The target is molybdenum cofactor biosynthesis protein MoaE from a Candidatus Bathyarchaeota archaeon.

Target sequence: MGLPYLLEILKRNADFRKAGAVATFTGVVRGFTSEGKTVTKLEYQVYEEKALQSLEKIRADLLAMPGIVEVMIHHLIGSFSAGEEVVYVIVAGRSRADVFPVLERAIERLKLETPIWKKEYTIDDSYWVGERMRQTVER

Starting minibinder: MKLFETKEEFIEYLKKLDEVLDEKKANVFIGVLPGGFFIFYNKESKEANAKVSKSSSEEDKKLILEVLEEYKKQ

Predicted complex (target, then binder):
Amino acid sequence: MGLPYLLEILKRNADFRKAGAVATFTGVVRGFTSEGKTVTKLEYQVYEEKALQSLEKIRADLLAMPGIVEVMIHHLIGSFSAGEEVVYVIVAGRSRADVFPVLERAIERLKLETPIWKKEYTIDDSYWVGERMRQTVER
Amino acid sequence: MKLFETKEEFIEYLKKLDEVLDEKKANVFIGVLPGGFFIFYNKESKEANAKVSKSSSEEDKKLILEVLEEYKKQ
């Protein structure tokens, strides 16, 4: 199951007839940090109840924006290697002018408002993304 | 406005979700699907929590709960 299947689900929705554009974001585990270190693993964690509440609020707000037909979010939780696809965000709407800004906002809000955290492992250390704390990882 | 036309379509979705979780060695999925269907699924416990928007019918809510219970027994 990947993006093509999620788009198939979207197209079955009766409201899709109102759409003239679909914009998608695929989150992929990066192979290297901005400092050039090799990424060996990415671990996601989630606080279920609050994450569901956040997704509900995010979708409701974005659907109220002009020309938006539907918002889909698909996020895997666990441990992943570089190159793996782990999150999809999909926005369907009337036109590209409507969907692109909303896709960017959806991704920003997902990152900032949803209690989904990622811990990045390199060959030398590990850390929660967005925190300055580092942990030494045994090889 | 229905996300899935039949119970079988929803079961097929859950089977595909299990396949991707197995393939990626992931334990949990969280997401939102068309029509405001919000799902949190833990493959290890086989526990699922689902929410639908307030605009969703009681028939849809009942179908979702029924399918999740049936699927959990597999």

All structures and binding outcomes described here are computed predictions, not measurements.

## Mutant 1: Asn27→Asp + Ile30→Leu

Both residues lie in the binder's first strand, whose backbone pairs with a target strand. Asn27 hydrogen-bonds to the target's Ile77 and Ile30 to its His75, while the Ile30 side chain rests against target Ala51, Leu52, Leu55 and Ile77.

Should these mutations be adopted, the target is predicted to be held more tightly. The backbone bonds persist, and Leu30 exchanges target Ile77 for Ile116. Leucine branches farther from the backbone and may fit this hydrophobic patch better, although Asp27 could equally be responsible. Both are carried forward.

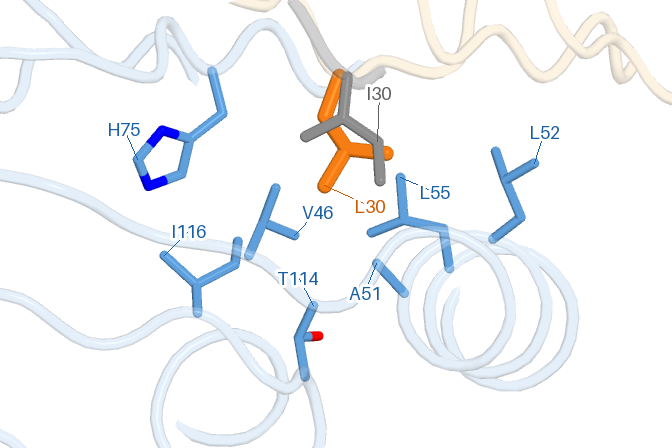
Ile30→Leu near target Ala51, Leu52, Leu55 and Ile116, with the old side chain gray, the new one orange and target residues blue. Throughout, dashed lines are the polar contacts of just the one model drawn; the text goes by what most predictions agree on, which may be fewer bonds.

## Mutant 2: Phe40→Ala

Phe40, in the binder's second strand, contacts the target's Val46, Glu48 and Leu52.

Taken on its own, the mutation appears to favor binding in the model. Ala40 still touches target Glu48 and Leu52. Binder Val28 now reaches target Glu48, and binder Leu30 shifts from target Leu52 and Leu55 to Val46 and Ile77. Removing the ring probably lets the first strand settle closer. Ala40 is kept.

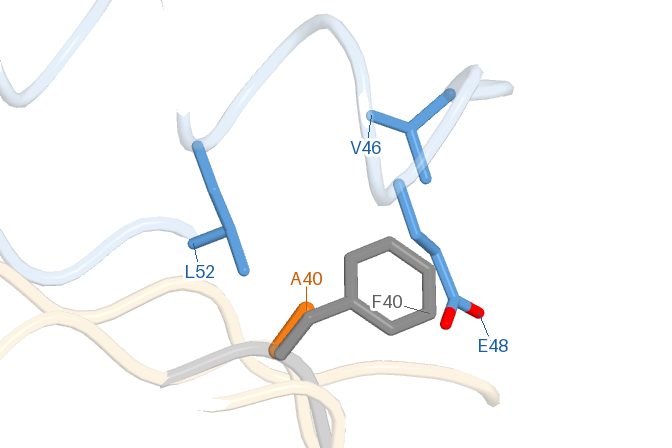
Phe40→Ala beside target Val46, Glu48 and Leu52.

## Mutant 3: Asp27→Tyr + Phe29→Thr

In the binder's first strand, Asp27 makes a backbone hydrogen bond to target Ile77, and Phe29 lies against target His74.

Compared with the best design so far, this pair is predicted to reduce affinity sharply. No reliable binding arrangement emerges, so there are no new contacts to read. Tyrosine may crowd the strand pairing, or threonine may be too short to cover target His74. Neither is kept.

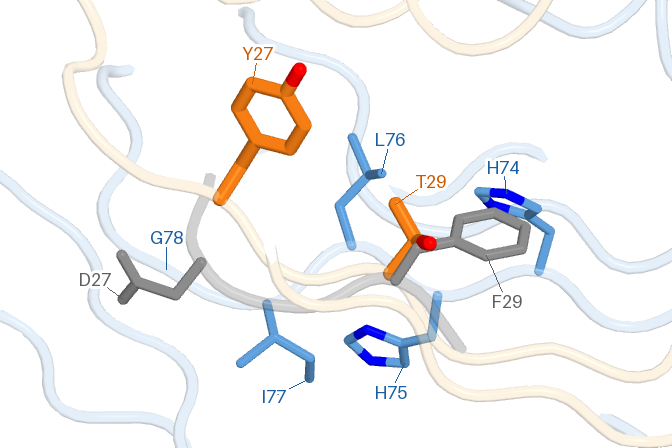
Asp27→Tyr and Phe29→Thr along target residues His74 to Gly78.

## Mutant 4: Phe37→Leu + Ser53→Asp

Phe37, in the binder's second strand, has no consistent contact with the target. Ser53, in a loop, only grazes target Glu56.

For this binder, the pair is predicted to help binding. Asp53 forms a salt bridge with the target's Arg59, while Leu37 stays out of contact. Binder Leu30 returns to target Leu55, leaving Val46 and Ile77. The new charge pair is the likeliest explanation, though Leu37 could act through the binder's fold. Both are carried forward.

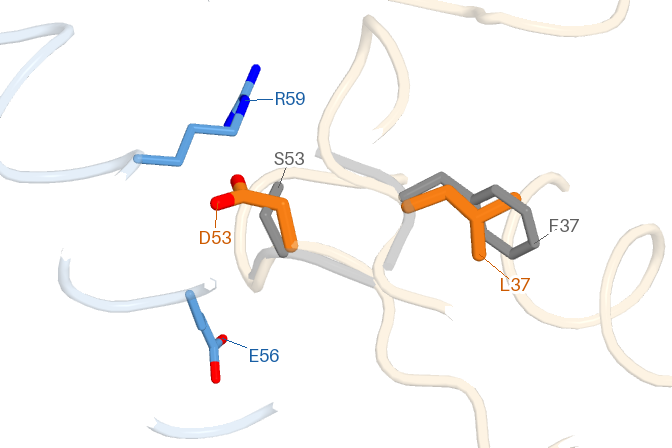
Ser53→Asp and Phe37→Leu, with target Glu56 and Arg59.

## Mutant 5: Val20→Leu + Asp27→Leu

Val20, in the binder's first helix, touches target Met1. Binder Asp27 holds its backbone bond to target Ile77 and by now also touches Gly78.

Modeling suggests that the binder loses much of its affinity. Leu20 still meets target Met1, and Leu27 keeps the backbone bond but loses Gly78. Binder Lys24 also loses its hydrogen bond to the backbone of target Glu85. A bulkier residue 20 may displace the helix, or position 27 may need a polar side chain. Both mutations are dropped.

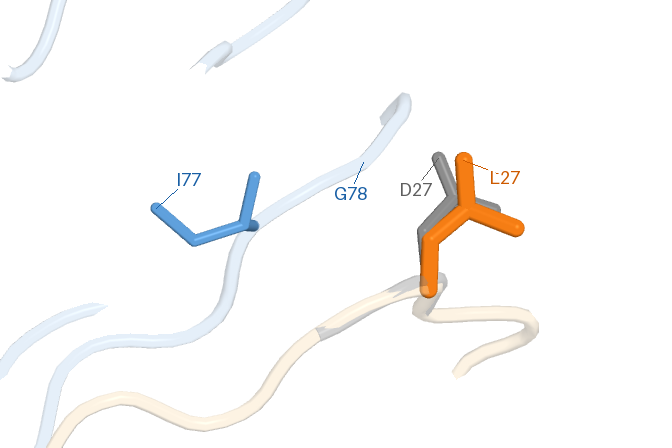
Asp27→Leu beside target Ile77 and Gly78.

## Mutant 6: Lys16→Gln + Leu30→Pro

Lys16, in the binder's first helix, leans on target Tyr5. Binder Leu30 contacts target Ala51, Leu55 and Ile116 and pairs with the backbone of His75.

The predicted verdict on this pair is strongly affinity-reducing, and the binder cannot be placed with confidence. Proline lacks an amide hydrogen and distorts strands, so it probably breaks the pairing, although Gln16 may contribute. Neither is kept.

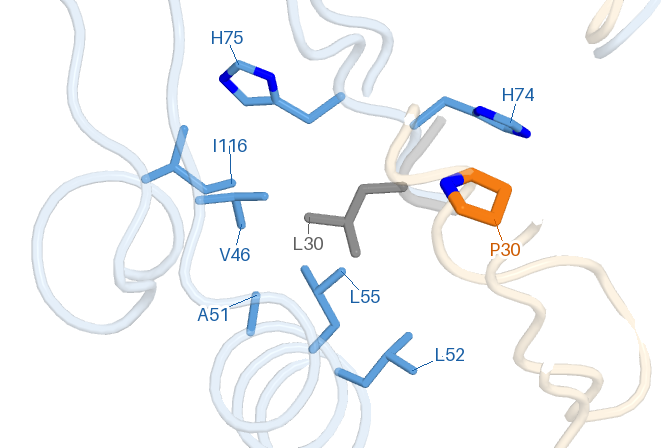
Leu30→Pro near target Ala51, Leu55, His75 and Ile116.

## Mutant 7: Val20→Ala + Gly35→Tyr

Binder Val20 touches target Met1. Gly35, in the loop after the binder's first strand, hydrogen-bonds through its backbone to target Glu70.

Should both be adopted, the target is expected to be held about equally tightly. Ala20 and Tyr35 retain those contacts, and the tyrosine also lies against target Asn13 and hydrogen-bonds to the backbone of Arg12 and Ala14. However, binder Tyr13, Leu30 and Pro34 lose target Ile9, Leu55 and Leu10, respectively. Gains and losses may cancel, and the best design so far stands.

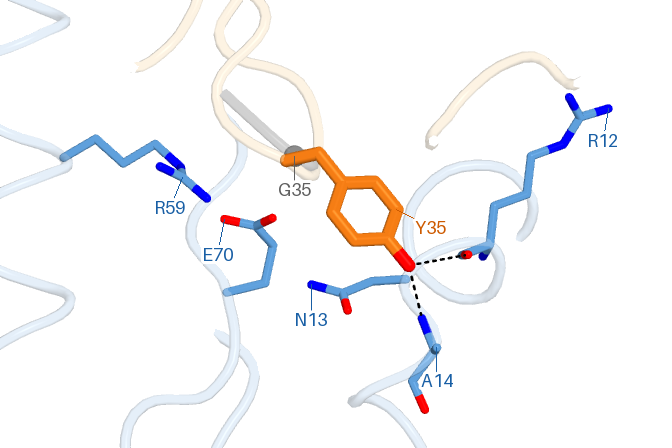
Gly35→Tyr near target Arg12, Asn13, Ala14 and Glu70.

## Mutant 8: Asp27→Asn + Leu30→Ile

These mutations restore the binder's starting residues. Asp27 contacts target Ile77 and Gly78, and the Leu30 side chain meets target Ala51, Leu55 and Ile116.

Taken together, they appear to disfavor binding in the model. The backbone bonds survive, but Asn27 loses target Gly78, Ile30 trades Ile116 for Leu52 and Ile77, and binder Ala26 loses target Leu76. This agrees with mutant 1, again without showing which position matters more. Asp27 and Leu30 stay.

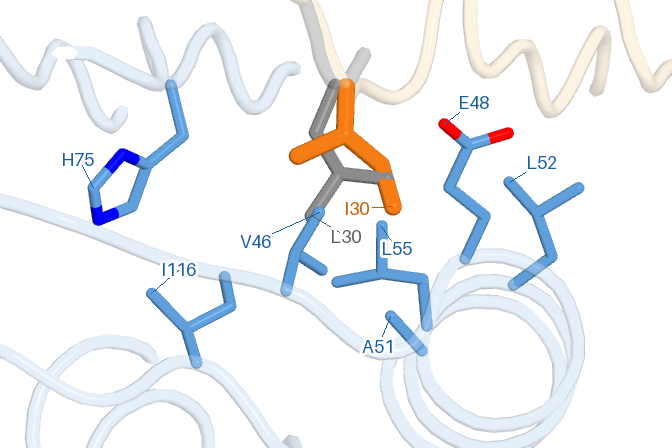
Leu30→Ile among target Ala51, Leu52, Leu55 and Ile116.

## Mutant 9: Ala26→Trp + Pro34→Asn

These loop residues flank the binder's first strand. Ala26 touches target Leu76 and Phe80, and Pro34 nestles among target Ile9, Leu10, Asn13, Glu70 and Met72.

Relative to the best design so far, the pair is predicted to reduce affinity greatly, leaving no dependable model of the complex. Tryptophan may be too large for its site, while asparagine gives up proline's rigidity and nonpolar ring. Either could be the cause, and both are discarded.

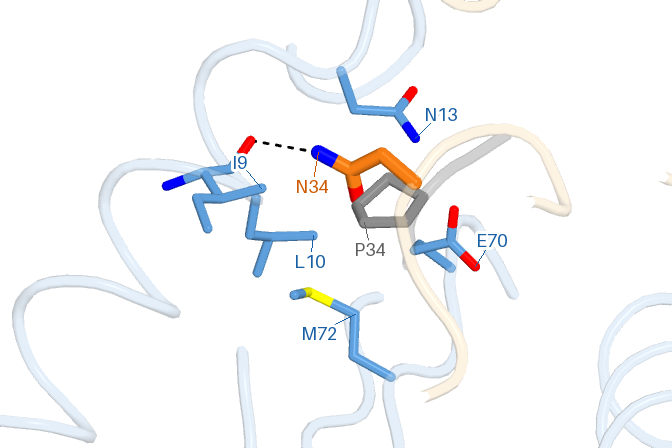
Pro34→Asn among target Ile9, Leu10, Asn13, Glu70 and Met72.

## Mutant 10: Ala40→Arg

Ala40, in the binder's second strand, sits against target Glu48 and Leu52.

For this binder, the mutation is predicted to hinder binding severely. Arg40 forms a salt bridge with target Glu48 but loses Leu52, and binder Leu30, Phe38 and Lys51 lose target Ala51, Leu55 and Leu52, respectively. As with the original phenylalanine, a large side chain seems to obstruct close packing, a cost the salt bridge does not repay. Ala40 stays.

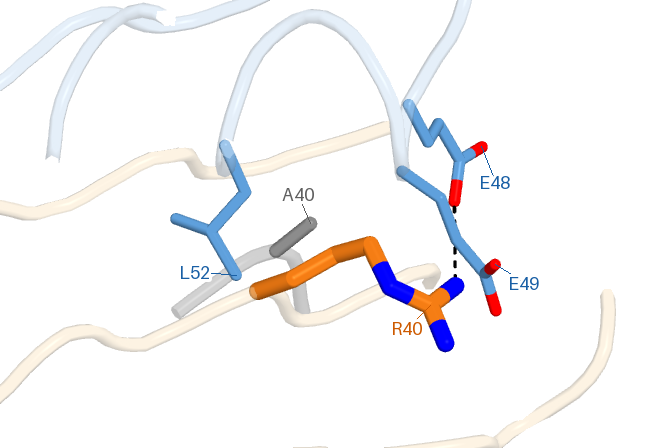
Ala40→Arg beside target Glu48, Glu49 and Leu52.

## Mutant 11: Lys25→Gly + Phe29→Glu

Lys25, in the loop before the binder's first strand, makes no lasting target contact. Binder Phe29 rests on target His74.

Modeling suggests that the binder gains affinity. Glu29 hydrogen-bonds to target His74 and lies against both His74 and Leu76, while Gly25 just brushes target Ser79. Binder Leu30 moves from target Ala51 and Leu55 to Val46 and Ile77. Glutamate plausibly suits the histidine by offering a polar partner as well as a packing surface, though glycine may also relax the loop. Both are carried forward.

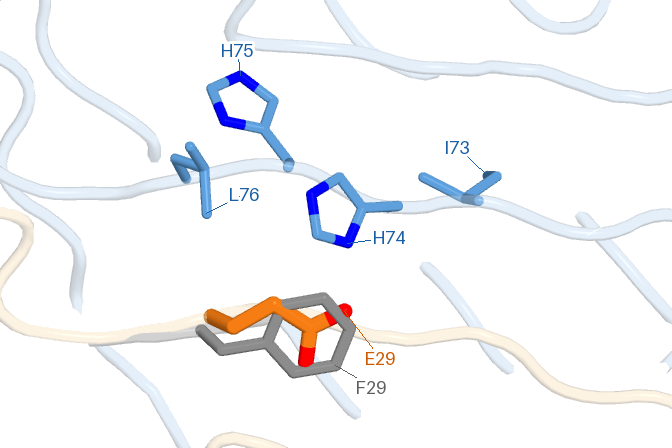
Phe29→Glu beside target His74 and Leu76.

## Mutant 12: Lys16→Arg + Leu30→Trp

Binder Lys16 now touches target Met1 and Tyr5, and the side chain of binder Leu30 sits among target Val46, Ile77 and Ile116.

This pair is classed as strongly affinity-reducing by the prediction, which finds no convincing bound arrangement. Lysine to arginine is conservative, so the likelier cause is a tryptophan too large for the space leucine fills. Neither is kept.

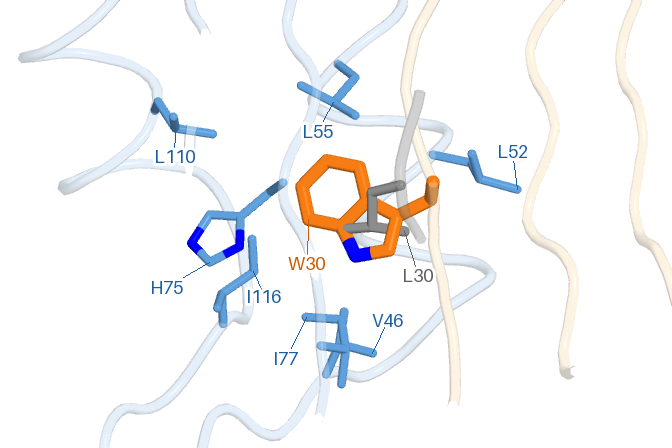
Leu30→Trp among target Val46, Leu55, Ile77 and Ile116.

## Mutant 13: Glu12→Asp + Val28→Met

Glu12, in the binder's first helix, is in marginal contact with target Tyr5 and Arg12. Binder Val28 meets target Ile77 through both backbone and side chain.

With these mutations, the target is predicted to be held about as tightly as before. Asp12 hydrogen-bonds to target Tyr5, and Met28 keeps Ile77 while reaching target Glu48. The added contacts may be too exposed to matter, or offset by methionine's flexibility. The best design so far is unchanged.

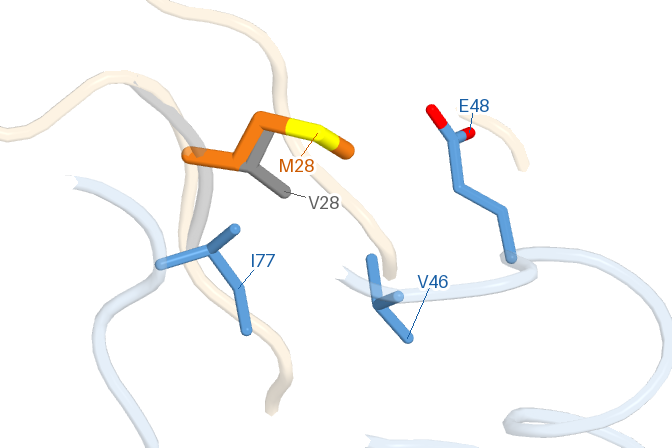
Val28→Met near target Val46, Glu48 and Ile77.

## Mutant 14: Asp27→Gly + Leu30→Pro

Binder Asp27 and Leu30 make backbone hydrogen bonds to target Ile77 and His75, respectively.

Together, the mutations appear to disfavor binding heavily in the model, and no trustworthy complex results. Glycine and proline are both poor strand formers. The resemblance to mutant 6 points toward Pro30, although neither mutant tests it alone. Both are dropped.

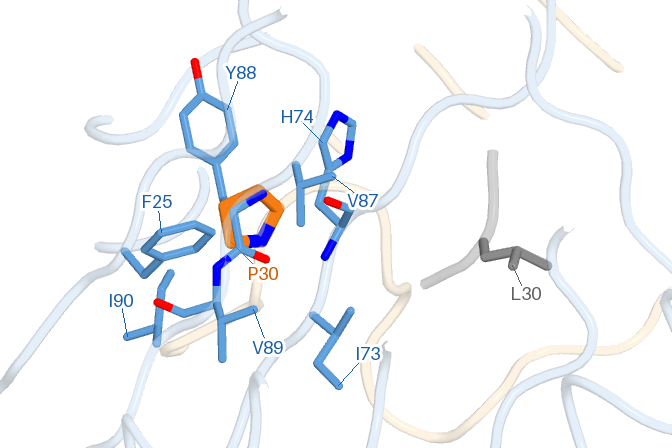
Leu30→Pro, with the mutant laid onto the earlier design's pose and target Phe25, Ile73, His74 and Val87 to Ile90 drawn.

## Mutant 15: Met1→Tyr + Lys24→Phe

The binder's Met1 only skims target Asn13 and Asp15. Lys24, in the binder's first helix, lies along target Leu76 and hydrogen-bonds to the backbone of Glu85.

Compared with the best design so far, the pair is predicted to reduce affinity. Tyr1 finds no stable contact. Phe24 touches target Leu76, Phe80 and Glu84 but cannot make the hydrogen bond, which the extra packing may fail to replace. Neither is kept.

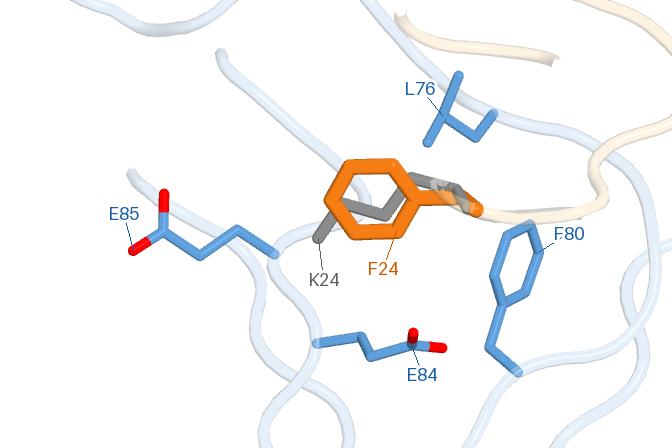
Lys24→Phe near target Leu76, Phe80, Glu84 and Glu85.

## Mutant 16: Lys24→Asp

This mutation reverses the charge of binder Lys24, which contacts target Leu76 and the backbone of Glu85.

For this binder, it is predicted to hinder binding. Asp24 still touches target Leu76, but it loses the hydrogen bond and puts a negative charge near target Glu84. Binder Asp53 also lies close to target Glu56, as it does in mutant 15. The lost bond and the repulsion probably both count. Lys24 stays.

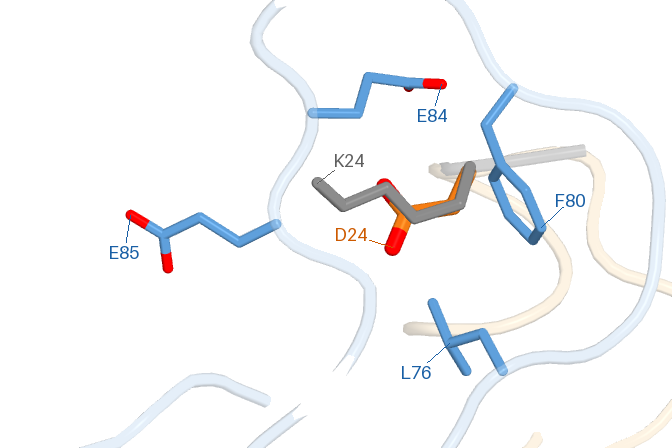
Lys24→Asp near target Leu76, Glu84 and Glu85.

## Mutant 17: Leu17→Phe + Lys24→Arg

In the binder's first helix, Leu17 touches target Met1, while Lys24 engages target Leu76 and Glu85.

Modeling suggests that the binder suffers a large loss of affinity. Arg24 keeps lysine's contacts and adds a salt bridge to target Glu84, so its contacts do not explain the result. Phe17 leaves target Met1 for His74, and binder Ala26 loses target Leu76. The ring may disturb the seating of the helix, but its effect is not isolated. Both are discarded.

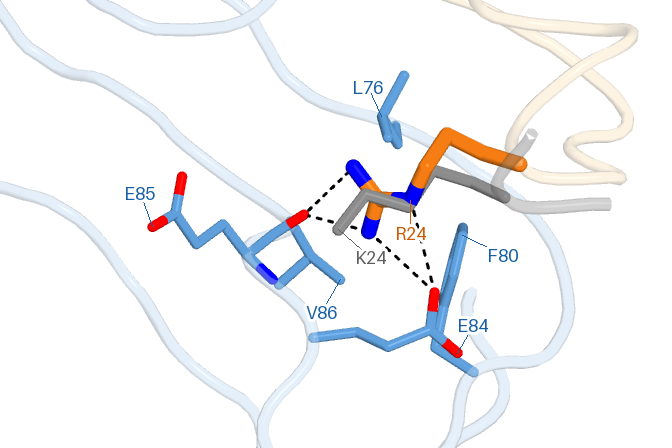
Lys24→Arg near target Leu76, Glu84 and Glu85.

## The best design and what the target asks for

Mutant 11 is the best design overall, with a confidently modeled interface and much stronger predicted binding than the start. It carries Lys25→Gly + Asn27→Asp + Phe29→Glu + Ile30→Leu + Phe37→Leu + Phe40→Ala + Ser53→Asp.

Final sequence: MKLFETKEEFIEYLKKLDEVLDEKGADVELGVLPGGLFIAYNKESKEANAKVDKSSSEEDKKLILEVLEEYKKQ

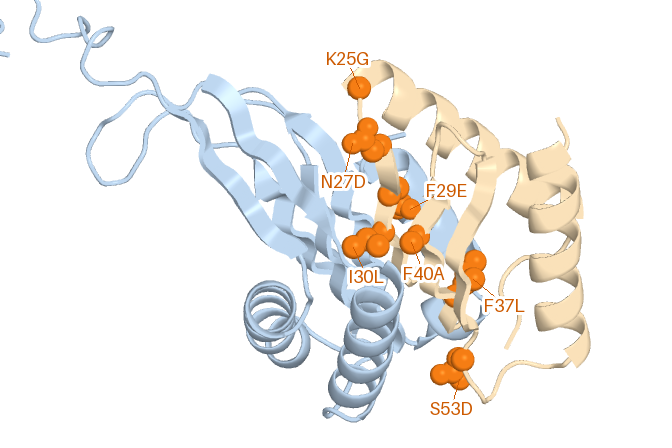
The whole final complex, with the target pale blue, the binder pale orange and the side chains that differ from the start as orange spheres.

The predictions favor a binder strand whose residues 27, 28, 30 and 32 pair with the backbone of target Ile73, His75 and Ile77. Along it, the best combination has aspartate at 27, glutamate at 29 facing target His74, and medium-sized aliphatic side chains at 30 and 32. Binder Ala26 and Pro34 supply compact nonpolar contacts at either end.

Against the target helix bearing Leu52 to Arg59, the predictions favor a small residue at binder position 40, the clearest single-mutation gain. Beside it, binder Phe38 covers target Leu55, and binder Lys51 and Asp53 pair with target Glu56 and Arg59. On the other side, binder Tyr13, Lys16, Leu17 and Val20 gather around target Met1, and lysine is the preferred residue at 24, donating a hydrogen bond to the backbone of target Glu85.

The predictions argue against bulk at binder position 40 and negative charge at 24. On the evidence of paired mutations, they also disfavor proline or tryptophan at 30, large hydrophobic residues at 27, and larger side chains at 17, 20 and 26. A new salt bridge or hydrogen bond seems worthwhile only when the surrounding packing survives it.